# Side-chain requirements of a minibinder for Elongin-A

A lone phenylalanine stands among the leucines and valines of a largely helical site on Elongin-A from the mosses (Bryopsida), the target of a 90-residue minibinder. Every structure and every verdict on binding here comes from computation, not from experiment.

Target sequence: MVVSLLEFCVRSAIDNLQYLSDVGETDIQLLKRILPHCNADQLNHIETSTKGRDLSPITDELWRKCYGRRFGEDAVEMVKERMSSRKCKFKWRQLYQAKVREQDEIQRKGVNRLRELYKEQNSRKFRSIRYSTPKC

Starting binder sequence: MSEEEDKQVLQILILLERMGKIMKKNKGKKIDPLSLLLNINDEKLEEIIRILKEGKEYEEPKKYKKKLEIIERRMKKFKKKFRKEKRKRR

Predicted complex (target, then binder):
């Protein structure tokens, strides 16, 4: 089968998204065909790397989809309801990154607690060794 | 081929060239930026070279002229590599 030059180039870009960075002045219709294939890390890198151009008109819906895939569609609907009831609007990139930071903080606090419990256990072992072999 | 499609082809080729430079940095000098086009058949490769070489059907902005020359040279090198691989299969 023969594909057009344009189609081949678009497919090549999609197959190599890990190398996509500053999109420059690439036409919006091309970006609409390419960017939906990005994961969240790739989208963040592209938006961070692209100078002087707001990509959110293209990427905001893509970030909503990322949020749904990672945190569940019920979570998406909850956020939509909260924004509606509080009459505020946030970009889904901001919401996604804030949710990731929240989960990372919860996880980090859990690891620190386990680390503190391990230190307490080791302190008891050193005291036991000093007095003699434990009976248990 | 419409003038808008020719403009889009130019823009995506420039994007692919930029992606290829990043690929080259990440993997050293082993990867040609246009190697992304290895699976294109001979007829499409000839069309790419003709478009880059002649620039027919549209007036290219001067700021892209240098980039087009670089892309054209890399596409010609890619085409030579593709013909060499096709000959070995026969």

The binder's first helix lays Val9, Ile12, Leu15, Leu16 and Met19 along the target, while its loop residue Leu37 meets that phenylalanine, Phe8. Each trial makes substitutions in the template, meaning the best binder so far, and is judged against it.

## Trial 1: Q11R/L15E

Our calculations indicate that Q11R/L15E strongly disfavors complex formation. In the template, Gln11 hydrogen-bonds to the backbone of target Glu25 and Asp27, and Leu15 rests on target Leu20 and Val23. The variant cannot be placed reliably, plausibly because a carboxylate would face this nonpolar patch.

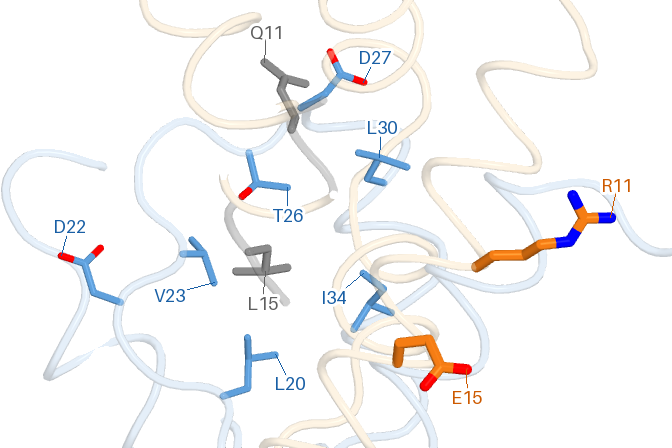
Q11R/L15E on the template's pose, with old side chains gray, new ones orange and target residues, including Leu20, Val23 and Asp27, blue. In every panel, a dashed line is a polar contact in that particular model; the text follows the consensus of the predictions, so the two can differ.

## Trial 2: L16G/L37H

With L16G/L37H, the binder likely ranks below the template. Leu16 normally covers target Cys9, Ser12 and Ala13, and Leu37 meets target Phe8. No dependable arrangement emerges. Glycine removes a side chain and loosens helices, while histidine adds polarity, so either could be responsible.

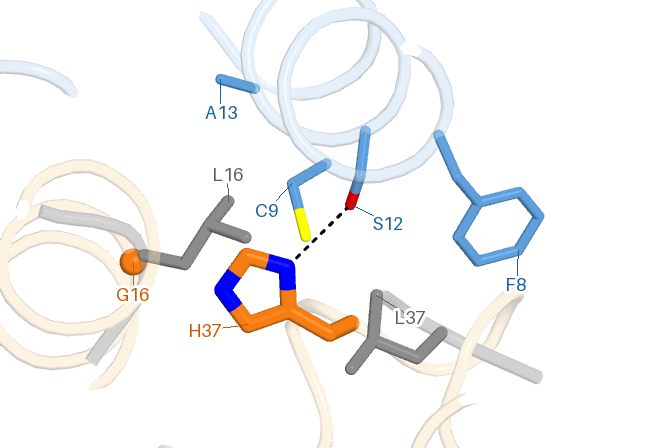
L16G/L37H beside target Phe8, Cys9, Ser12 and Ala13.

## Trial 3: M19I/P61K

M19I/P61K gives a much better predicted binder and becomes the template. Ile19 keeps methionine's contacts with target Ala13, Tyr19 and Leu20, but not Asn16, while binder position 61 has no steady contact before or after. Elsewhere, binder Ile12, Lys44 and Glu47 gain contacts with target Val10, Phe8 and Leu5, respectively, as hydrogen bonds from binder Gln8 to target Asp27 and from Gln11 to target Glu25 lapse. The less flexible isoleucine may seat the helix better, although its effect is not isolated.

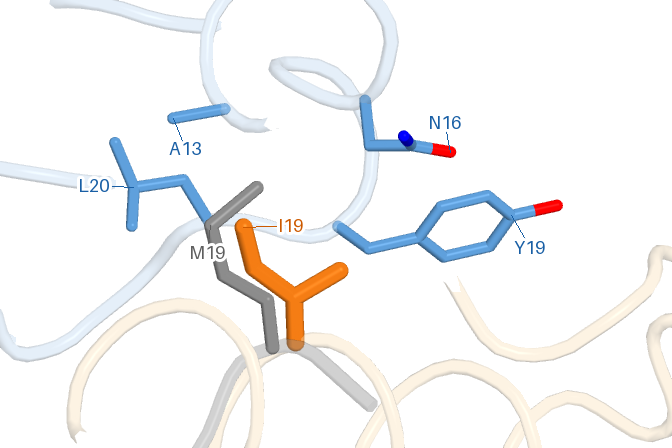
M19I among target Ala13, Asn16, Tyr19 and Leu20.

## Trial 4: L13E/L37I

The predicted effect of L13E/L37I is much weaker binding. Template Leu13 only grazes target Cys9, whereas Leu37 lies against target Phe8 and Cys9. The variant has no well-defined placement, which could reflect a charge beside the nonpolar face, altered branching in the loop, or both.

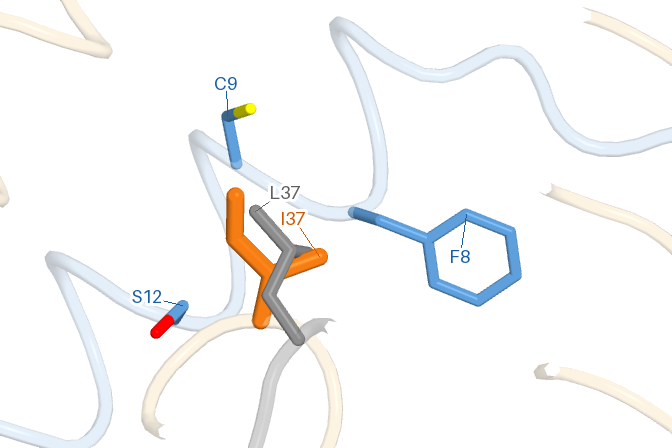
L37I near target Phe8, Cys9 and Ser12.

## Trial 5: R18E/K44E

Applied to this binder, R18E/K44E is predicted to be neutral, and the template stays. Arg18 and Lys44 donate hydrogen bonds to the backbone of target Asp22 and Val3, respectively, and the lysine also lies along target Leu5 and Phe8. Neither glutamate holds a steady contact, though binder Tyr64 settles against target Glu25. The lost interactions appear dispensable here.

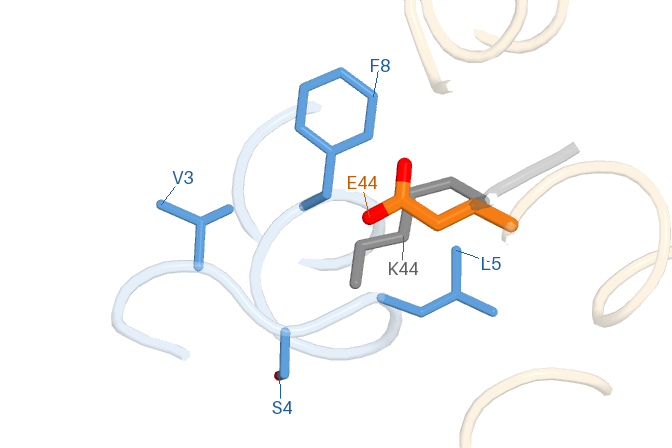
K44E with target Val3, Ser4, Leu5 and Phe8.

## Trial 6: L15K/L37N

Our calculations indicate that L15K/L37N heavily disfavors the complex. The two leucines cover separate target patches, Leu20 with Val23 and Phe8 with Cys9, and no credible binding mode remains without them. Both patches probably offer polar groups little compensation for shedding water.

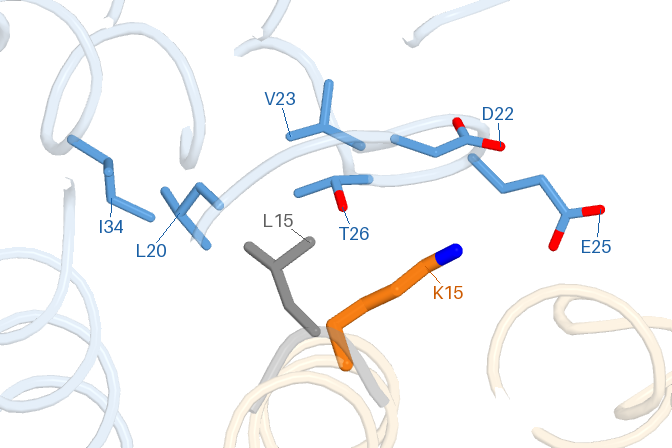
L15K facing target Leu20, Asp22, Val23 and Glu25.

## Trial 7: R18Y/I48V

With R18Y/I48V, the binder likely ranks alongside the template, which is retained. Tyr18 hydrogen-bonds to target Ser21 in place of arginine's bond to Asp22, and Val48 still reaches target Leu5. Binder Gln8 also regains its bond to target Asp27. Exchanging comparable interactions may explain the even result.

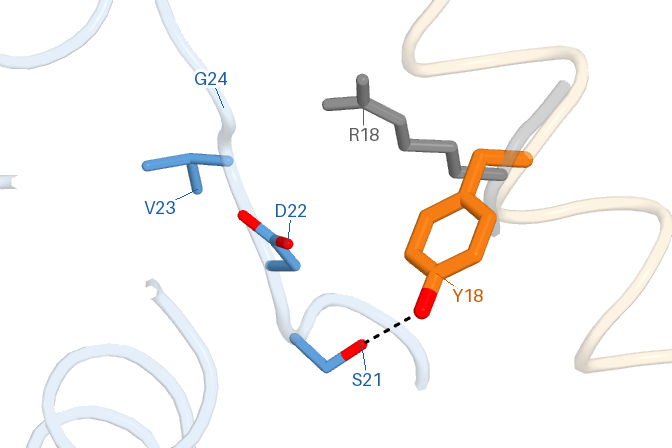
R18Y beside target Ser21, Asp22, Val23 and Gly24.

## Trial 8: M1L/L16G

M1L/L16G yields a far worse predicted binder. Binder Met1 has no lasting contact, whereas Leu16 sits on target Ser12 and Ala13, and the variant's position is uncertain. This second setback with glycine, now with a different partner, points to a need for the leucine's bulk or helix-forming tendency.

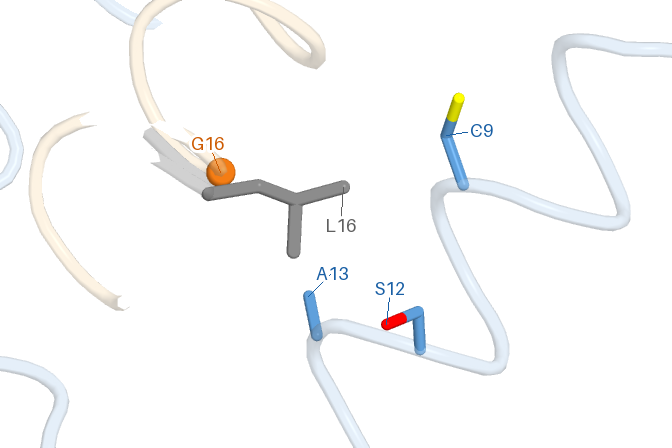
L16G opposite target Cys9, Ser12 and Ala13.

## Trial 9: E5A/I22M

After E5A/I22M, binding is expected to be neither stronger nor weaker, so the template stands. Ala5 gives up glutamate's contact with target Leu6, while Met22 leans on target Tyr19 as isoleucine does. The backbone of binder Leu36 gains a hydrogen bond to target Ser12. The target's tyrosine seems to accept either nonpolar neighbor.

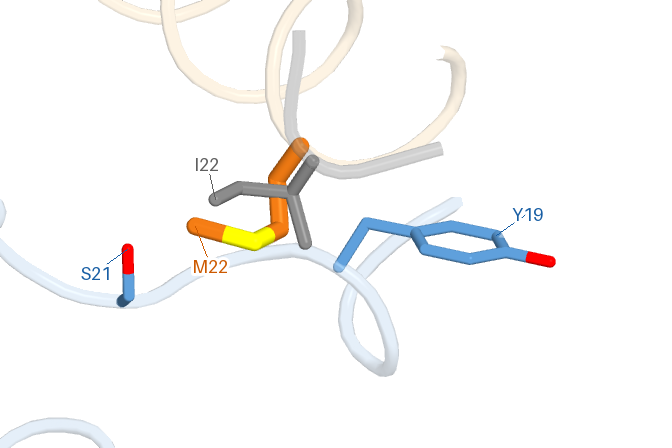
I22M next to target Tyr19 and Ser21.

## Trial 10: I19V/N41V

I19V/N41V is predicted to be highly detrimental to binding. Ile19 spans target Ala13, Tyr19 and Leu20, while Asn41 only brushes target Met1. The variant finds no reliable fit. Valine may be too short at position 19, although a disturbed binder loop is also possible.

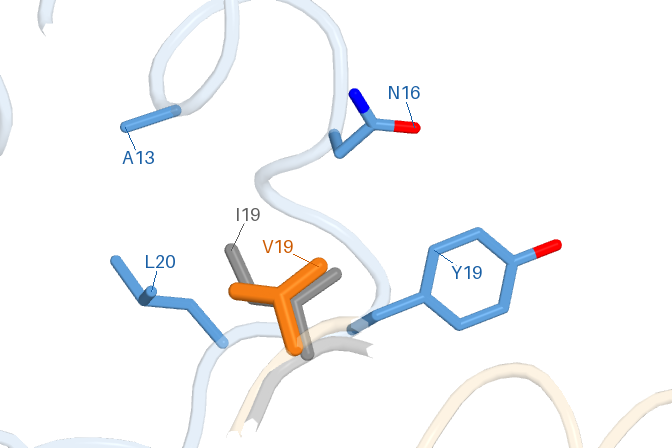
I19V among target Ala13, Asn16, Tyr19 and Leu20.

## Trial 11: R18V/N26L

The calculations indicate that R18V/N26L strongly disfavors association. In the template, Arg18 bonds to the backbone of target Asp22 and Asn26 skims target Tyr19; the variant's contacts are unresolved. Since glutamate and tyrosine are tolerated at position 18, valine's poor helix propensity is a likelier cause than the missing arginine, though N26L may contribute.

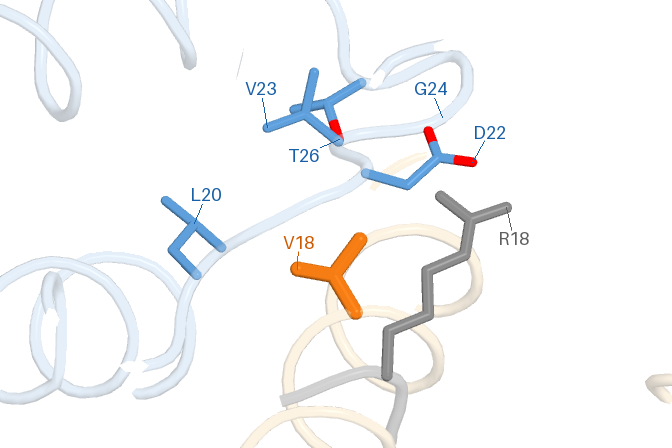
R18V near target Leu20, Asp22 and Val23.

## Trial 12: I12L/E59A

With I12L/E59A, the binder likely ranks above the template, and it takes over that role. Leu12 keeps isoleucine's contacts with target Cys9 and Val10 and also reaches target Leu30, while binder position 59 makes no steady contact in either form. Binder Asn26 and Lys44 gain contacts with target Tyr19 and Ser4, respectively, and Gln8 leaves target Leu6. Leucine's more distant branch point may help it bridge two target helices, although E59A is not tested separately.

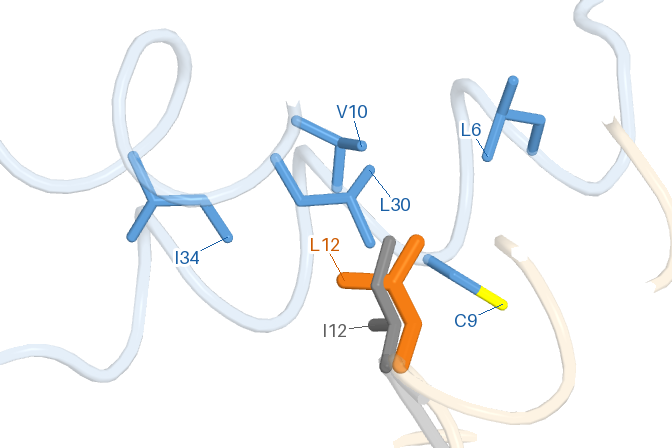
I12L amid target Leu6, Cys9, Val10, Leu30 and Ile34.

## Trial 13: L15D/K44Y

L15D/K44Y makes a much worse predicted binder. It replaces the leucine on target Leu20 and Val23 and the lysine engaging target Val3, Ser4, Leu5 and Phe8, leaving no trustworthy complex. Tyrosine's share is unknown, but aspartate joins glutamate and lysine in suggesting that position 15 rejects either charge.

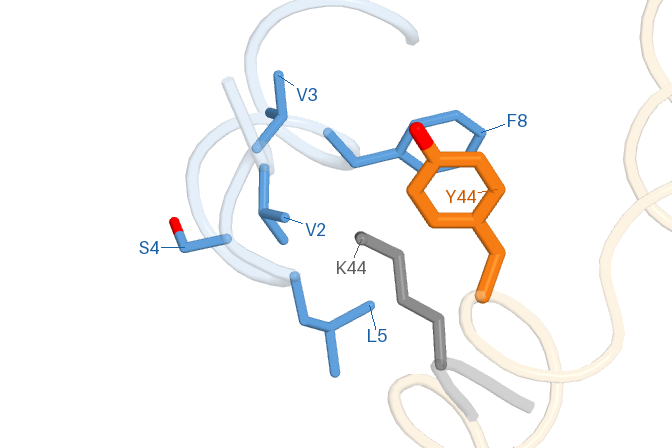
K44Y on the template's pose, with target Val3, Ser4, Leu5 and Phe8.

## Trial 14: E5N/L37K

The expected effect of E5N/L37K is weaker binding. Lys37 preserves leucine's contact with target Phe8 and adds a salt bridge to target Asp15, and binder Leu34 also reaches the ring. However, Asn5 retains only a glancing contact with target Leu6, and binder Lys44 leaves target Leu5. The new ion pair apparently cannot offset poorer packing.

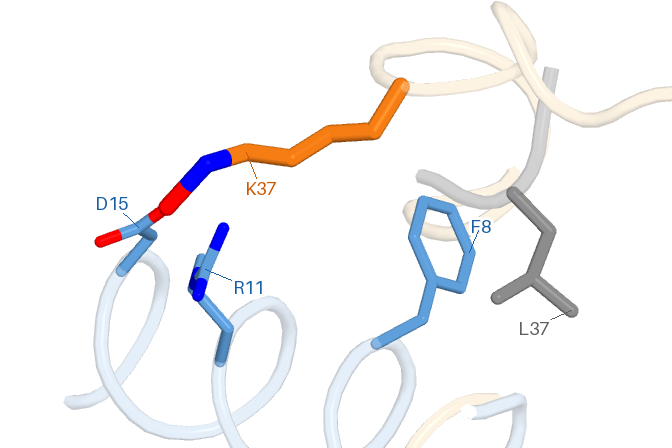
L37K with target Phe8, Arg11 and Asp15, the template overlaid on the variant's pose.

## Trial 15: R18V/K44E

Applied to this binder, R18V/K44E is predicted to be severely detrimental. It removes Arg18's hydrogen bond and salt bridge to target Asp22, together with Lys44's hold on target Val3, Ser4, Leu5 and Phe8, and no clear binding mode results. Because R18E/K44E is neutral on an earlier template, suspicion again falls on valine, though the changed background limits the comparison.

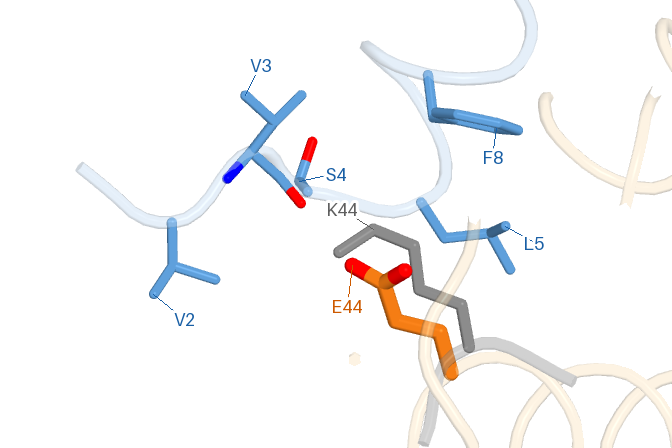
K44E on the template's pose, beside target Val3, Leu5 and Phe8.

## Trial 16: Q8D/L12D

Our calculations indicate that Q8D/L12D greatly disfavors complex formation. Both original residues touch target Leu30, and Leu12 also meets target Cys9 and Val10. The variant cannot be positioned with confidence. Burying an aspartate is probably costly, and nearby target Asp27 may add repulsion.

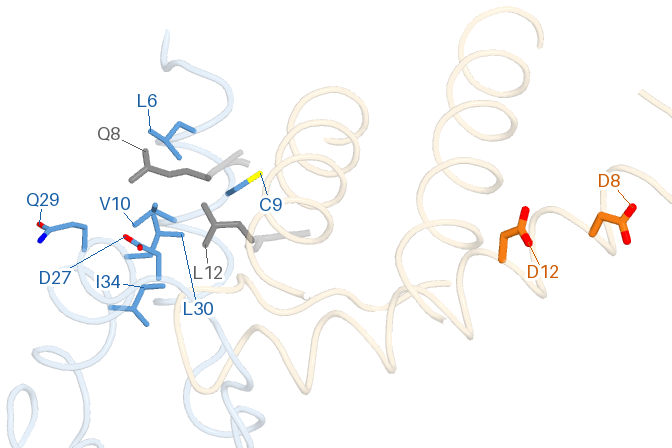
Q8D/L12D on the template's pose, with target Cys9, Val10, Asp27 and Leu30.

## Trial 17: L15Y/I40E

With L15Y/I40E, the binder likely ranks level with the template and is not carried forward. Tyr15 still covers target Leu20 and Val23, adding hydrogen bonds to target Thr26 and the Asp22 backbone. Glu40, like isoleucine, lies against target Phe8. Among other shifts, binder Leu16 and Ile19 both lose target Ala13, so lost packing may cancel the polar gains.

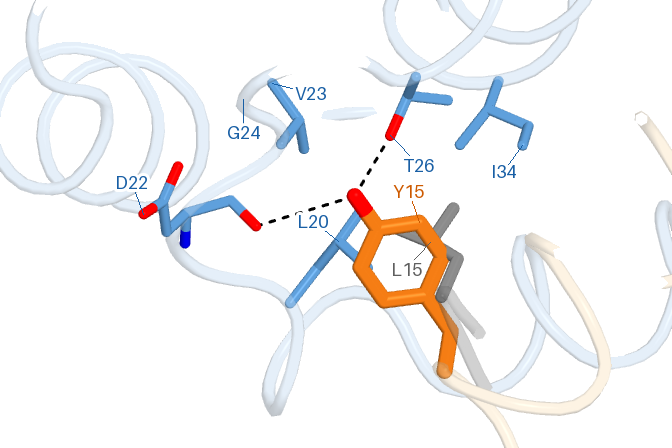
L15Y among target Leu20, Asp22, Val23 and Thr26.

## Trial 18: L36I/Y64W

L36I/Y64W gives a better predicted binder and becomes the template. Leu36 rests on target Asn16, whereas Ile36 only brushes that residue and target Ser12. Trp64, like tyrosine, scarcely reaches target Glu25. Binder Gln8 recovers target Leu6 while Lys44 loses target Ser4. These contacts do not explain the gain.

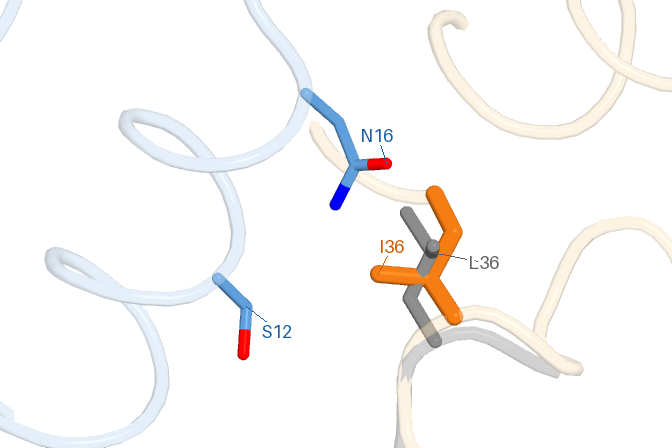
L36I near target Ser12 and Asn16.

## Trial 19: L15F/L16Y

The predicted effect of L15F/L16Y is far weaker binding. Phe15 keeps target Val23 but trades Leu20 for Thr26. Tyr16 retains target Cys9, Ser12 and Ala13 and bonds to the Cys9 backbone. Yet binder Ile19 and Asn26 lose target Ala13 and Tyr19, respectively, suggesting that two adjacent rings displace the helix.

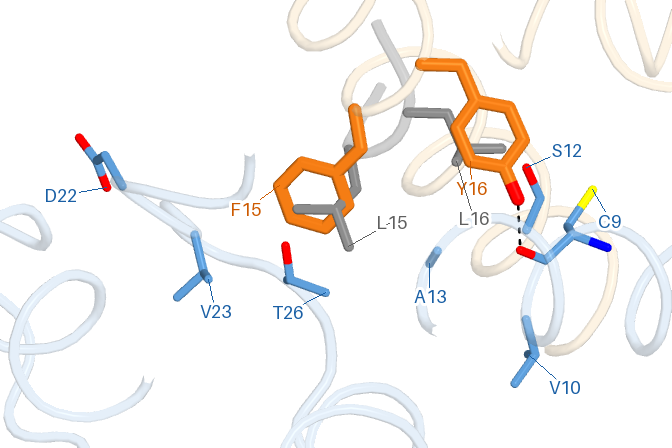
L15F/L16Y opposite target Cys9, Ser12, Ala13, Val23 and Thr26.

## The resulting design and the target's preferences

The best design comes from trial 18 and carries I12L/M19I/L36I/E59A/P61K/Y64W. It is predicted to bind far better than the starting design, and its interface is modelled with confidence.

Final binder sequence: MSEEEDKQVLQLLILLERIGKIMKKNKGKKIDPLSILLNINDEKLEEIIRILKEGKEYAEKKKWKKKLEIIERRMKKFKKKFRKEKRKRR

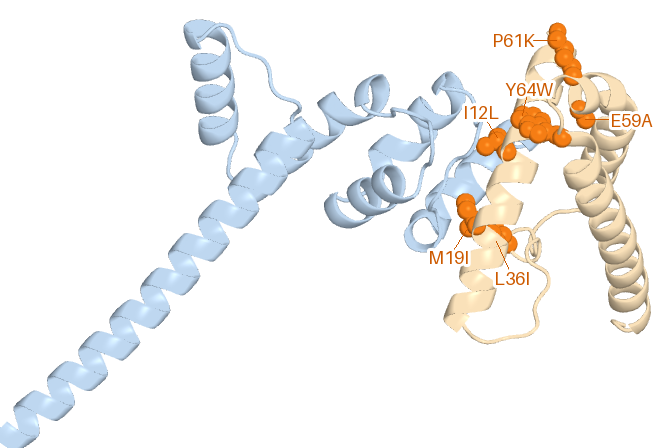
The final complex, with the target pale blue, the binder pale orange and side chains that differ from the start as orange spheres.

The predictions favor an aliphatic stripe on the binder's first helix: Leu12 against target Cys9, Val10 and Leu30; Leu15 against target Leu20 and Val23; Leu16 over target Cys9, Ser12 and Ala13; and Ile19 between target Ala13, Tyr19 and Leu20. They also favor keeping Leu37 on target Phe8, since every variant replacing it fares worse. Because the substitutions come in pairs, these individual preferences remain inferences.

The binder has more latitude elsewhere, accepting methionine at 22, glutamate at 40, valine at 48 and glutamate or tyrosine at 18, and even position 15 accommodates tyrosine. The predictions argue against charge at 12 or 15, glycine at 16, valine at 18 or 19, and paired aromatic rings at 15 and 16. Overall, they favor well-fitted nonpolar side chains over additional hydrogen bonds or salt bridges.